The starting design is a nanobody modelled against a dynein light chain from Plagiorchiida, with its binding loops resting on a strand and a neighbouring helix of the target.

Target sequence: MPAPVLQKTDMSQDLTKEATKRIQELMDQLKDPQRVGLQLKQEFDKVHGRAWHCVVGRDFHSFISYEKGTFLDVACGDYNFILFKSGSA

Starting nanobody: EVQLVESGGGLVQPGGSLRLSCAASGRTDSVFSMGWYRQAPGKGRELVAGIQVVTGATGYADSVKGRFTISRDNAKNTLYLQMNSLRPEDTAVYYCAFSTSPSFWDITDDNAYWGQGTLVTVSS

Modelled complex:
């Protein structure tokens, strides 16, 4: 997979690195963005606490309320991944 | 605060090569992209090449694709621009910038730290 391209984030560098590296690894392994999005969300729930969400697609607009410091918008291949945490509103 | 010092500029013949360096000091934990920009006399500043800190994703101006390569050394906190096959139209003051935005195409004075520049002159 080509290197992920960041679109927007309010995550720290360390969390951004964890997430983008994992997206690239999962895309290389699974080659199926639907499965990648599901697994990414599940792994983040286990490691970083609930509740994480992942939206994946090619051509969409999104408007999301999220916990501060948890938003990521990244392109990997032909797909965009939105990752964020909710549940404290 | 980030402080940037460019070096490696000079006079070179058409077809020649130069390697620019940009040494950074200070806190860079909020930096998400880095880039080289250039300004020829009487013209605006334009992106030459950029790289994202976390992902390593790169982008180049069309005018330099295939001739210039951006790279970085995290251990030394240094950004490089390898410039090959130089042309007279590459003559400019070259600046590095470190930005809090992952988009090196759309940096502003509010989201970037700038160096003072290094002059590159390509002339026979």
């Amino acid at each position: 997979m080509p290197a992920p391209v960041l679109q927007k984030t309010d995550m720290s560098q360390d969390l951004t690195k964890e997430a983008t590296k994992r997206i690239q690894e999962l895309m290389d392994q699974l080659k199926d963005p639907q499965r990648v999005g599901l697994q990414l969300k599940q792994e983040f729930d286990k490691v970083h606490g609930r509740a994480w969400h992942c939206v994946v697609g090619r051509d969409f607009h999104s408007f999301i309320s999220y916990e501060k410091g948890t938003f990521l918008d990244v392109a990997c291949g032909d797909y965009n991944f939105i990752l964020f945490k909710s549940g404290s509103a | 605060e980030v402080q940037l010092v460019e070096s490696g500029g000079g006079l070179v013949q058409p077809g020649g090569s130069l390697r620019l360096s940009c040494a950074a000091s200070g806190r860079t934990d909020s930096v998400f992209s880095m880039g080289w920009y250039r300004q020829a006399p009487g013209k605006g500043r334009e992106l030459v090449a950029g790289i994202q800190v976390v992902t390593g994703a790169t982008g180049y101006a069309d005018s330099v694709k295939g001739r210039f390569t951006i790279s970085r050394d995290n251990a030394k906190n240094t950004l490089y621009l390898q410039m090959n096959s130089l042309r007279p139209e590459d003559t400019a003051v070259y600046y590095c910038a470190f930005s809090t935005s992952p988009s090196f195409w759309d940096i502003t004075d509010d989201n970037a730290y700038w160096g003072q520049g290094t002059l590159v002159t390509v002339s026979s």

Numbering runs sequentially along each chain, without an antibody scheme. In the binder's CDR1, the backbones of T28, D29 and V31 hydrogen-bond to target Q13 on the helix, while F32 lies against target T9, Q13 and T16. In CDR2, Q52 and T55 hydrogen-bond to the target backbone at L6 and P4 respectively, V54 leans on the helix, and A57 meets target V5. From CDR3, P102 touches target L6.

All structures and outcomes here are computed predictions, untested by experiment. Each step makes substitutions in the working design, the best binder so far.

## Step 1: F32->M

What does F32->M do to the strength of the complex? It weakens it, in the prediction. Methionine still reaches target Q13 and T16 but loses T9, suggesting that a flexible chain fills this space less well than a flat ring.

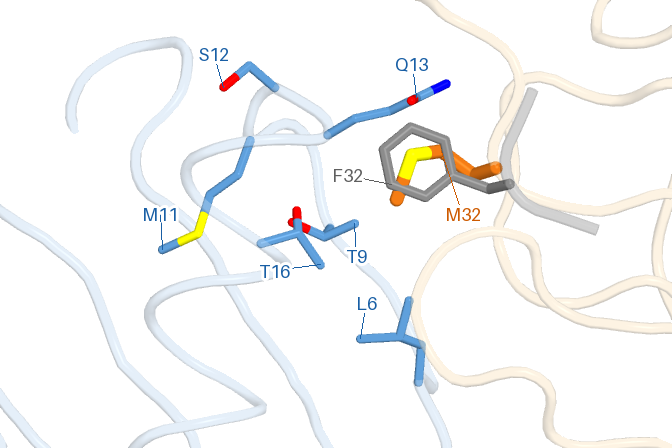
F32->M near target T9, Q13 and T16, with the old side chain gray, the new one orange and target residues blue. Dashes in these pictures mark polar contacts in a single prediction; the description keeps to bonds found in a majority of the models.

## Step 2: F32->I and V54->N

What is your best estimate for F32->I with V54->N? Binding is far weaker, by the computed estimate. F32 and V54 both lay against the target helix, and the variant has no reliable placement. Losing the ring or making position 54 polar could each be responsible.

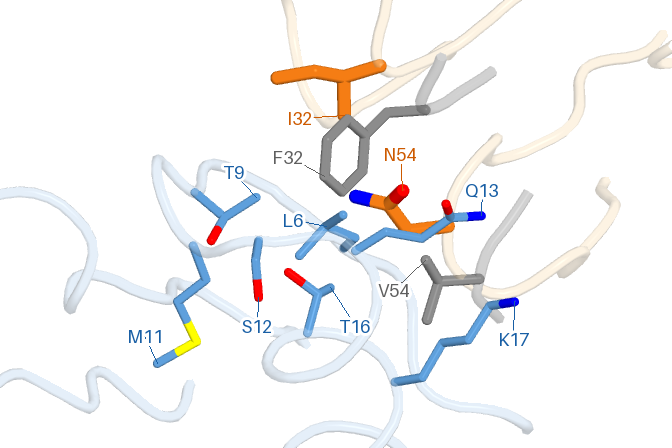
F32->I and V54->N near target T9, Q13, T16 and K17.

## Step 3: Q52->N

Is it true that the Q52->N variant and the working design bind about equally? No, the variant is predicted to bind far worse. Glutamine touched target V5 and L6 and hydrogen-bonded to the L6 backbone; with asparagine, no convincing complex emerges. The same amide, one carbon shorter, may fail to reach the strand.

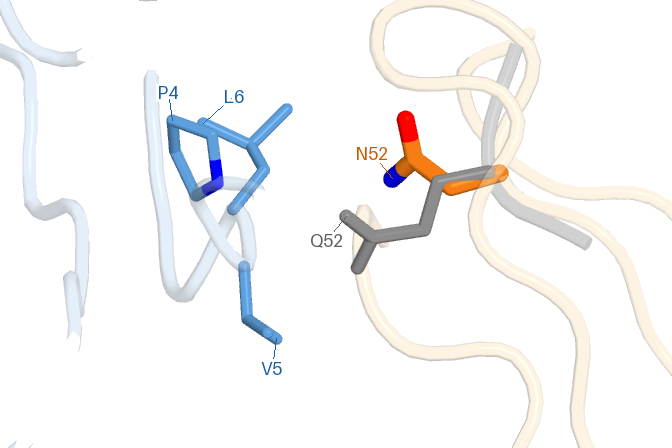
Q52->N beside target P4, V5 and L6.

## Step 4: V31->I and P102->L

Are V31->I and P102->L together predicted to strengthen or weaken binding? To weaken it greatly. V31 bonded through its backbone to target Q13 and P102 rested on target L6, but the binder's position is now uncertain. Added bulk or the loss of proline's rigidity might disturb the loops.

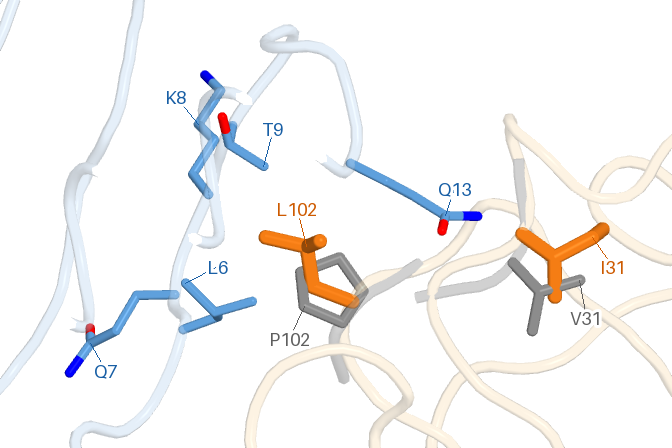
V31->I and P102->L with target L6, Q7, K8 and Q13.

## Step 5: T55->M and P102->V

Will the target be bound less tightly after T55->M and P102->V? Yes, less tightly, as modelled. V102 touches target Q7 as well as L6, but M55 keeps only target T20, giving up threonine's contacts with P4 and L6. Binder Q52 also loses its hydrogen bond, and V54 slips off target Q13. These losses plausibly outweigh the gain.

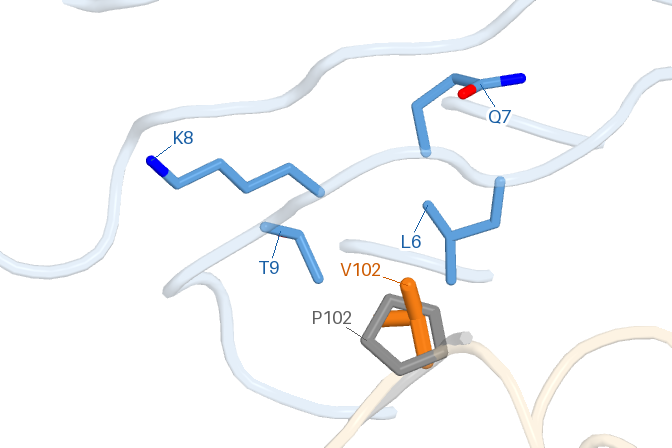
P102->V beside target L6, Q7, K8 and T9.

## Step 6: G56->D

How would binding shift if the binder took on G56->D? It is predicted to strengthen, and D56 joins the working design. Neither residue makes a lasting target contact, so direct contacts do not explain the gain. Aspartate may restrain CDR2 or contribute a useful charge.

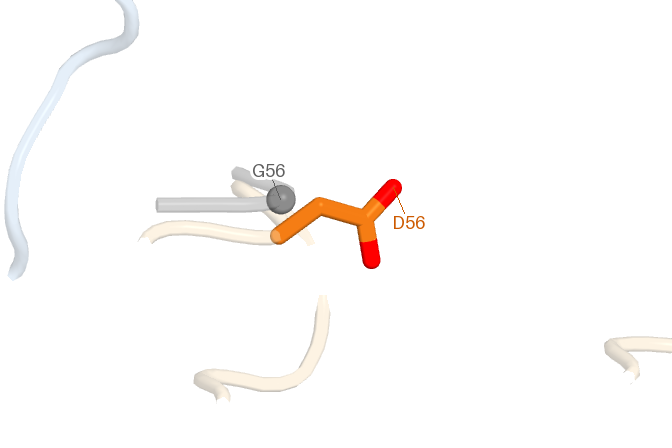
G56->D, with no target residue close enough to draw.

## Step 7: T108->G

What does T108->G do to the strength of the complex? Nothing notable, in the prediction. This CDR3 position has no steady hold on the target before or after, which may explain the indifference. T108 stays.

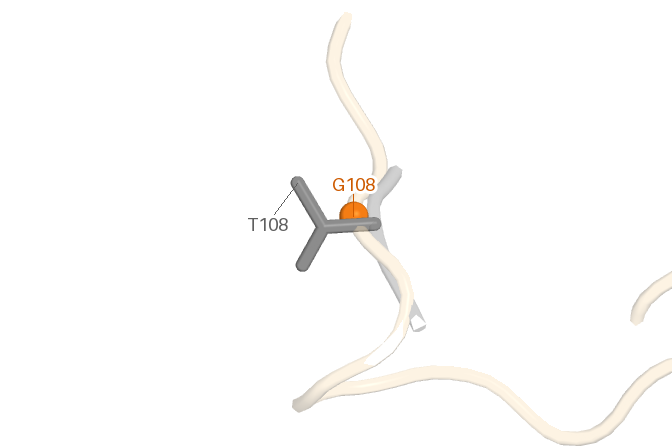
T108->G, with no target residue within drawing range.

## Step 8: D29->Q and V31->L

Would you estimate that D29->Q with V31->L strengthens, weakens or preserves binding? It roughly preserves it, by the computed estimate. Both positions still hydrogen-bond to target Q13 through backbone atoms, which the new residues also supply. Neither substitution is carried forward.

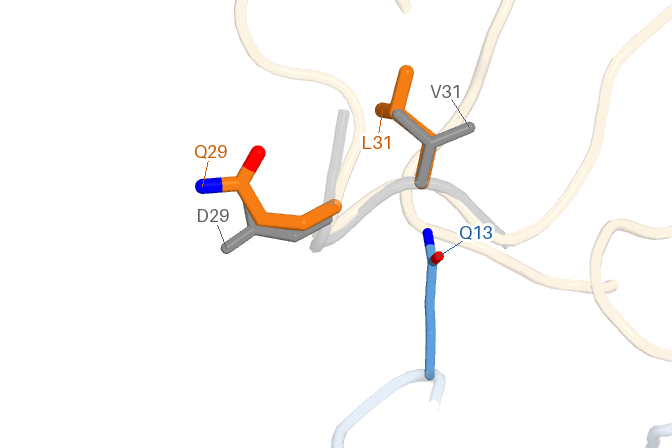
D29->Q and V31->L beside target Q13.

## Step 9: D29->H and T55->L

Does a variant with D29->H and T55->L bind about as well as the working design? No, its predicted binding is far worse. D29 bonded to target Q13 and T55 nestled against target P4 and L6, whereas the variant cannot be placed with confidence. Leucine may fit poorly there, but its effect cannot be separated from histidine's.

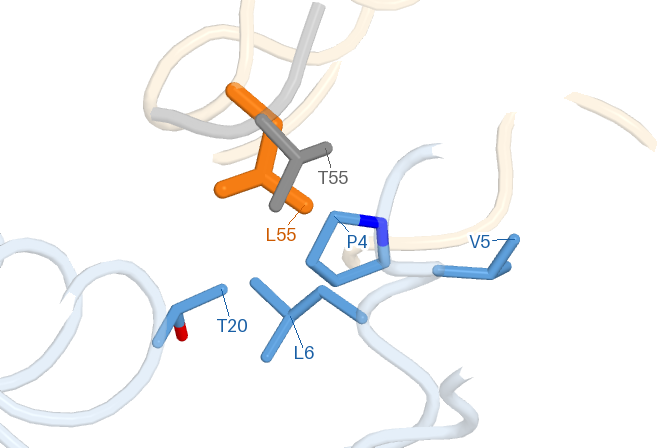
T55->L near target P4, V5, L6 and T20.

## Step 10: D29->R

Is D29->R predicted to strengthen or weaken binding? To weaken it. The backbone bond to target Q13 survives, and binder T55 even gains contact with target T20, so the contacts do not account for the decline. Reversing the charge is one possible cause.

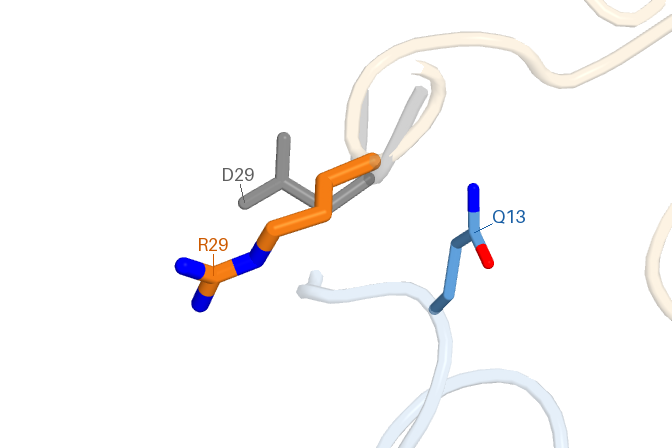
D29->R beside target Q13.

## Step 11: T55->S

Will the target be held less tightly after T55->S? Yes, far less tightly, according to the prediction. Threonine sat against target P4 and L6, and serine yields no dependable arrangement. Since serine keeps the hydroxyl but lacks the methyl group, threonine's branched shape probably matters for packing or loop conformation.

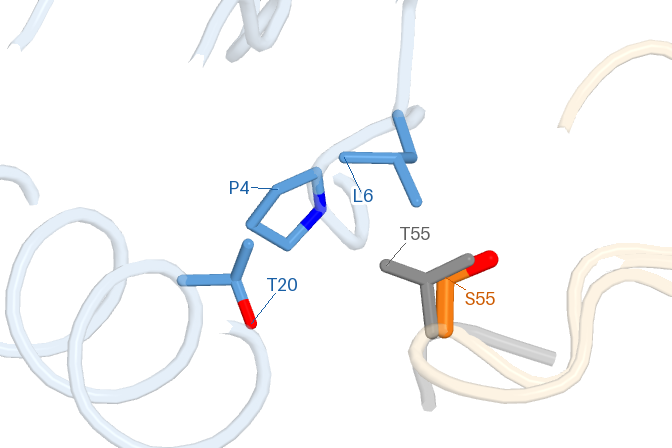
T55->S near target P4, L6 and T20.

## Step 12: F32->Y

How would binding shift with F32->Y? It is expected to weaken sharply. Tyrosine stays against target T9 and Q13, loses T16, and hydrogen-bonds to the target backbone at M11 and Q13, while binder Q52 picks up target V5. The new bonds may not repay the cost of taking a hydroxyl out of water and fitting it here.

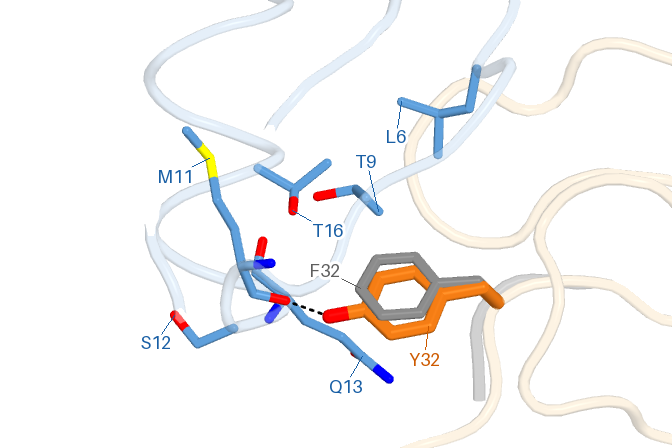
F32->Y among target T9, M11, Q13 and T16.

## Step 13: D29->E and F32->Y

What do D29->E and F32->Y together do to the complex? They greatly weaken its predicted binding. E29 retains the backbone bond to target Q13. Y32 keeps phenylalanine's contacts, adds target L6, and hydrogen-bonds to target T16 and the backbone of M11, S12 and Q13. These richer contacts do not explain the loss, though the previous step makes tyrosine the likelier cause.

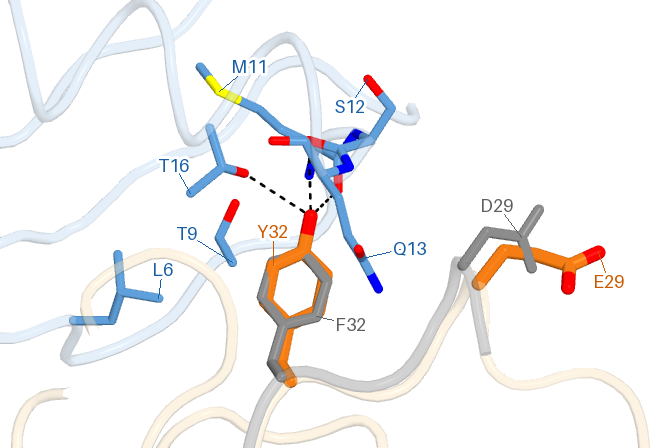
D29->E and F32->Y with target L6, T9, M11, S12, Q13 and T16.

## Step 14: A57->V and S103->N

What is your estimate for A57->V with S103->N? Binding strengthens, by the computed estimate, and both enter the working design. A57 had only grazed target P4 and V5, whereas valine settles against V5; position 103 has no steady target contact either way. Binder P102 gains target Q7, while T55 loses target P4. Better hydrophobic packing at 57 is a reasonable explanation, but neither substitution is tested alone.

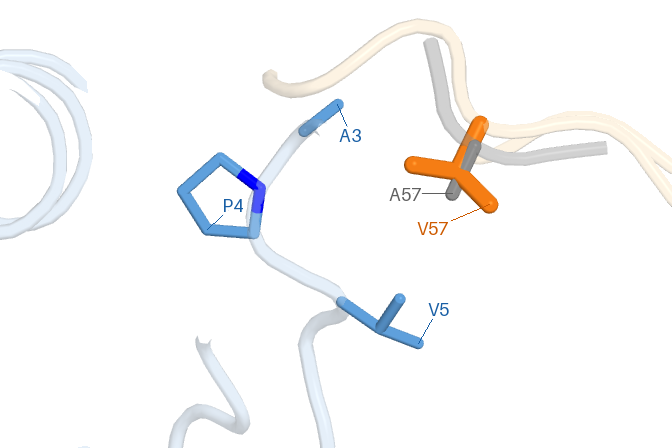
A57->V beside target A3, P4 and V5.

## Step 15: F32->R and V53->I

Is it true that F32->R with V53->I leaves binding about equal? No, the variant is predicted to bind far worse. F32 lay against target T9, Q13 and T16, and V53 merely brushed Q13; now no trustworthy binding position appears. Putting a charge in the ring's place is probably costly, although isoleucine may contribute.

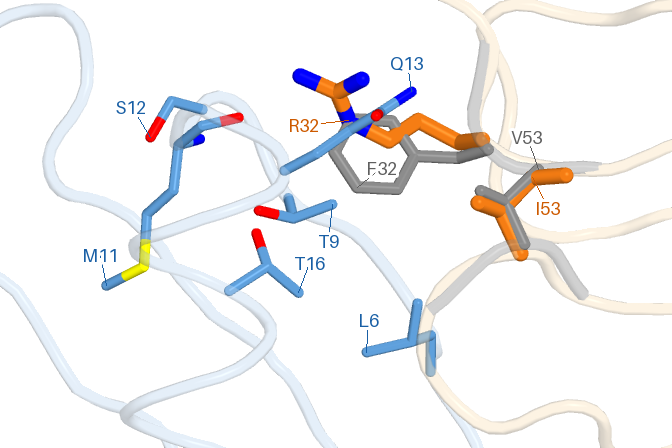
F32->R and V53->I laid onto the earlier design's pose, near target T9, Q13 and T16.

## Step 16: Q52->E and T100->K

Are Q52->E and T100->K predicted to strengthen or weaken binding? To weaken it greatly. E52 still touches target L6 but loses the backbone hydrogen bond, perhaps because glutamate lacks glutamine's donor group. Binder V54 shifts from target Q13 to L6, while T55 and V57 lose target L6 and V5 respectively. Position 100 makes no lasting contact before or after, though its new charge could matter.

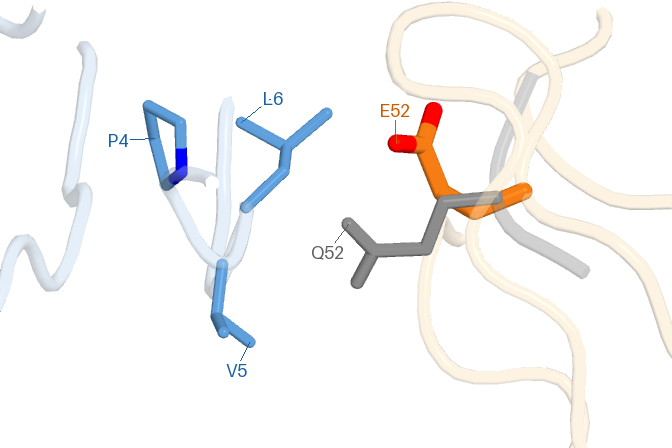
Q52->E beside target P4, V5 and L6.

## Step 17: D29->F

Will the target be bound less tightly after D29->F? Yes, as modelled. The backbone bond to target Q13 persists, so the contacts offer no explanation. A large hydrophobic ring with no packing partner may suit this loop poorly.

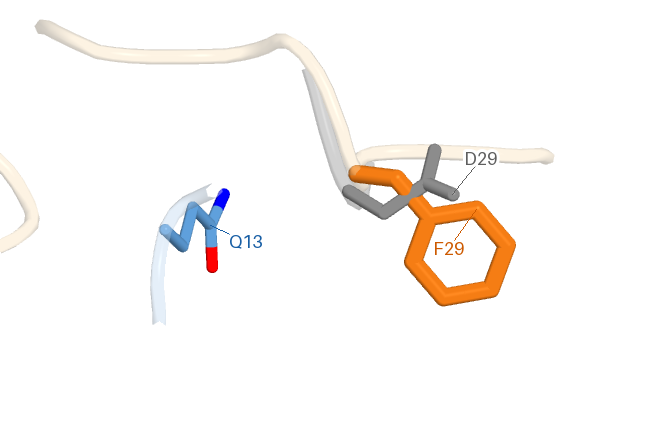
D29->F beside target Q13.

## What this target wants

The best design overall carries G56->D, A57->V and S103->N. It is predicted to bind far better than the start, with moderate confidence in the modelled interface.

Final nanobody: EVQLVESGGGLVQPGGSLRLSCAASGRTDSVFSMGWYRQAPGKGRELVAGIQVVTDVTGYADSVKGRFTISRDNAKNTLYLQMNSLRPEDTAVYYCAFSTSPNFWDITDDNAYWGQGTLVTVSS

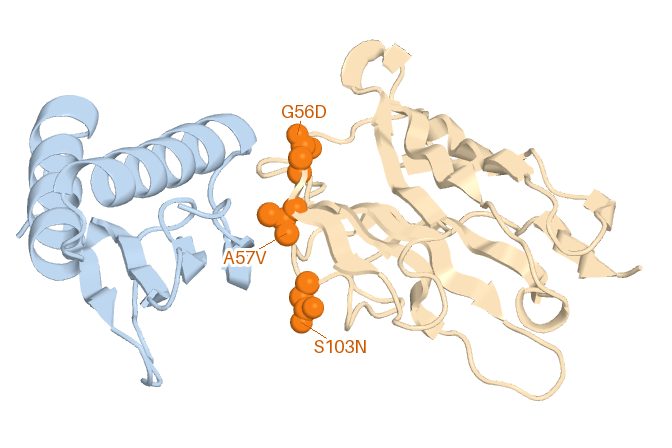
The whole final complex, with the target pale blue, the binder pale orange and the side chains from G56->D, A57->V and S103->N as orange spheres.

At the target's helix, the predictions favor a CDR1 backbone that meets target Q13 through binder positions 28, 29 and 31, with V54 alongside and phenylalanine at 32. Methionine and tyrosine are best avoided at 32, even though tyrosine adds hydrogen bonds; isoleucine and arginine also fare badly, but only paired substitutions test them. Binder position 29 suits aspartate and tolerates glutamine alongside L31, while arginine and phenylalanine are disfavored.

Along the target's strand, the predictions favor glutamine at binder position 52 to bond with the target L6 backbone, threonine at 55 against the same residue, and proline at 102 against target L6, Q7 and K8. Trimming Q52 to asparagine or T55 to serine is costly, conservative as each looks. Around this core, they favor aspartate at binder position 56 and, taken together with N103, a valine at 57 that rests on target V5.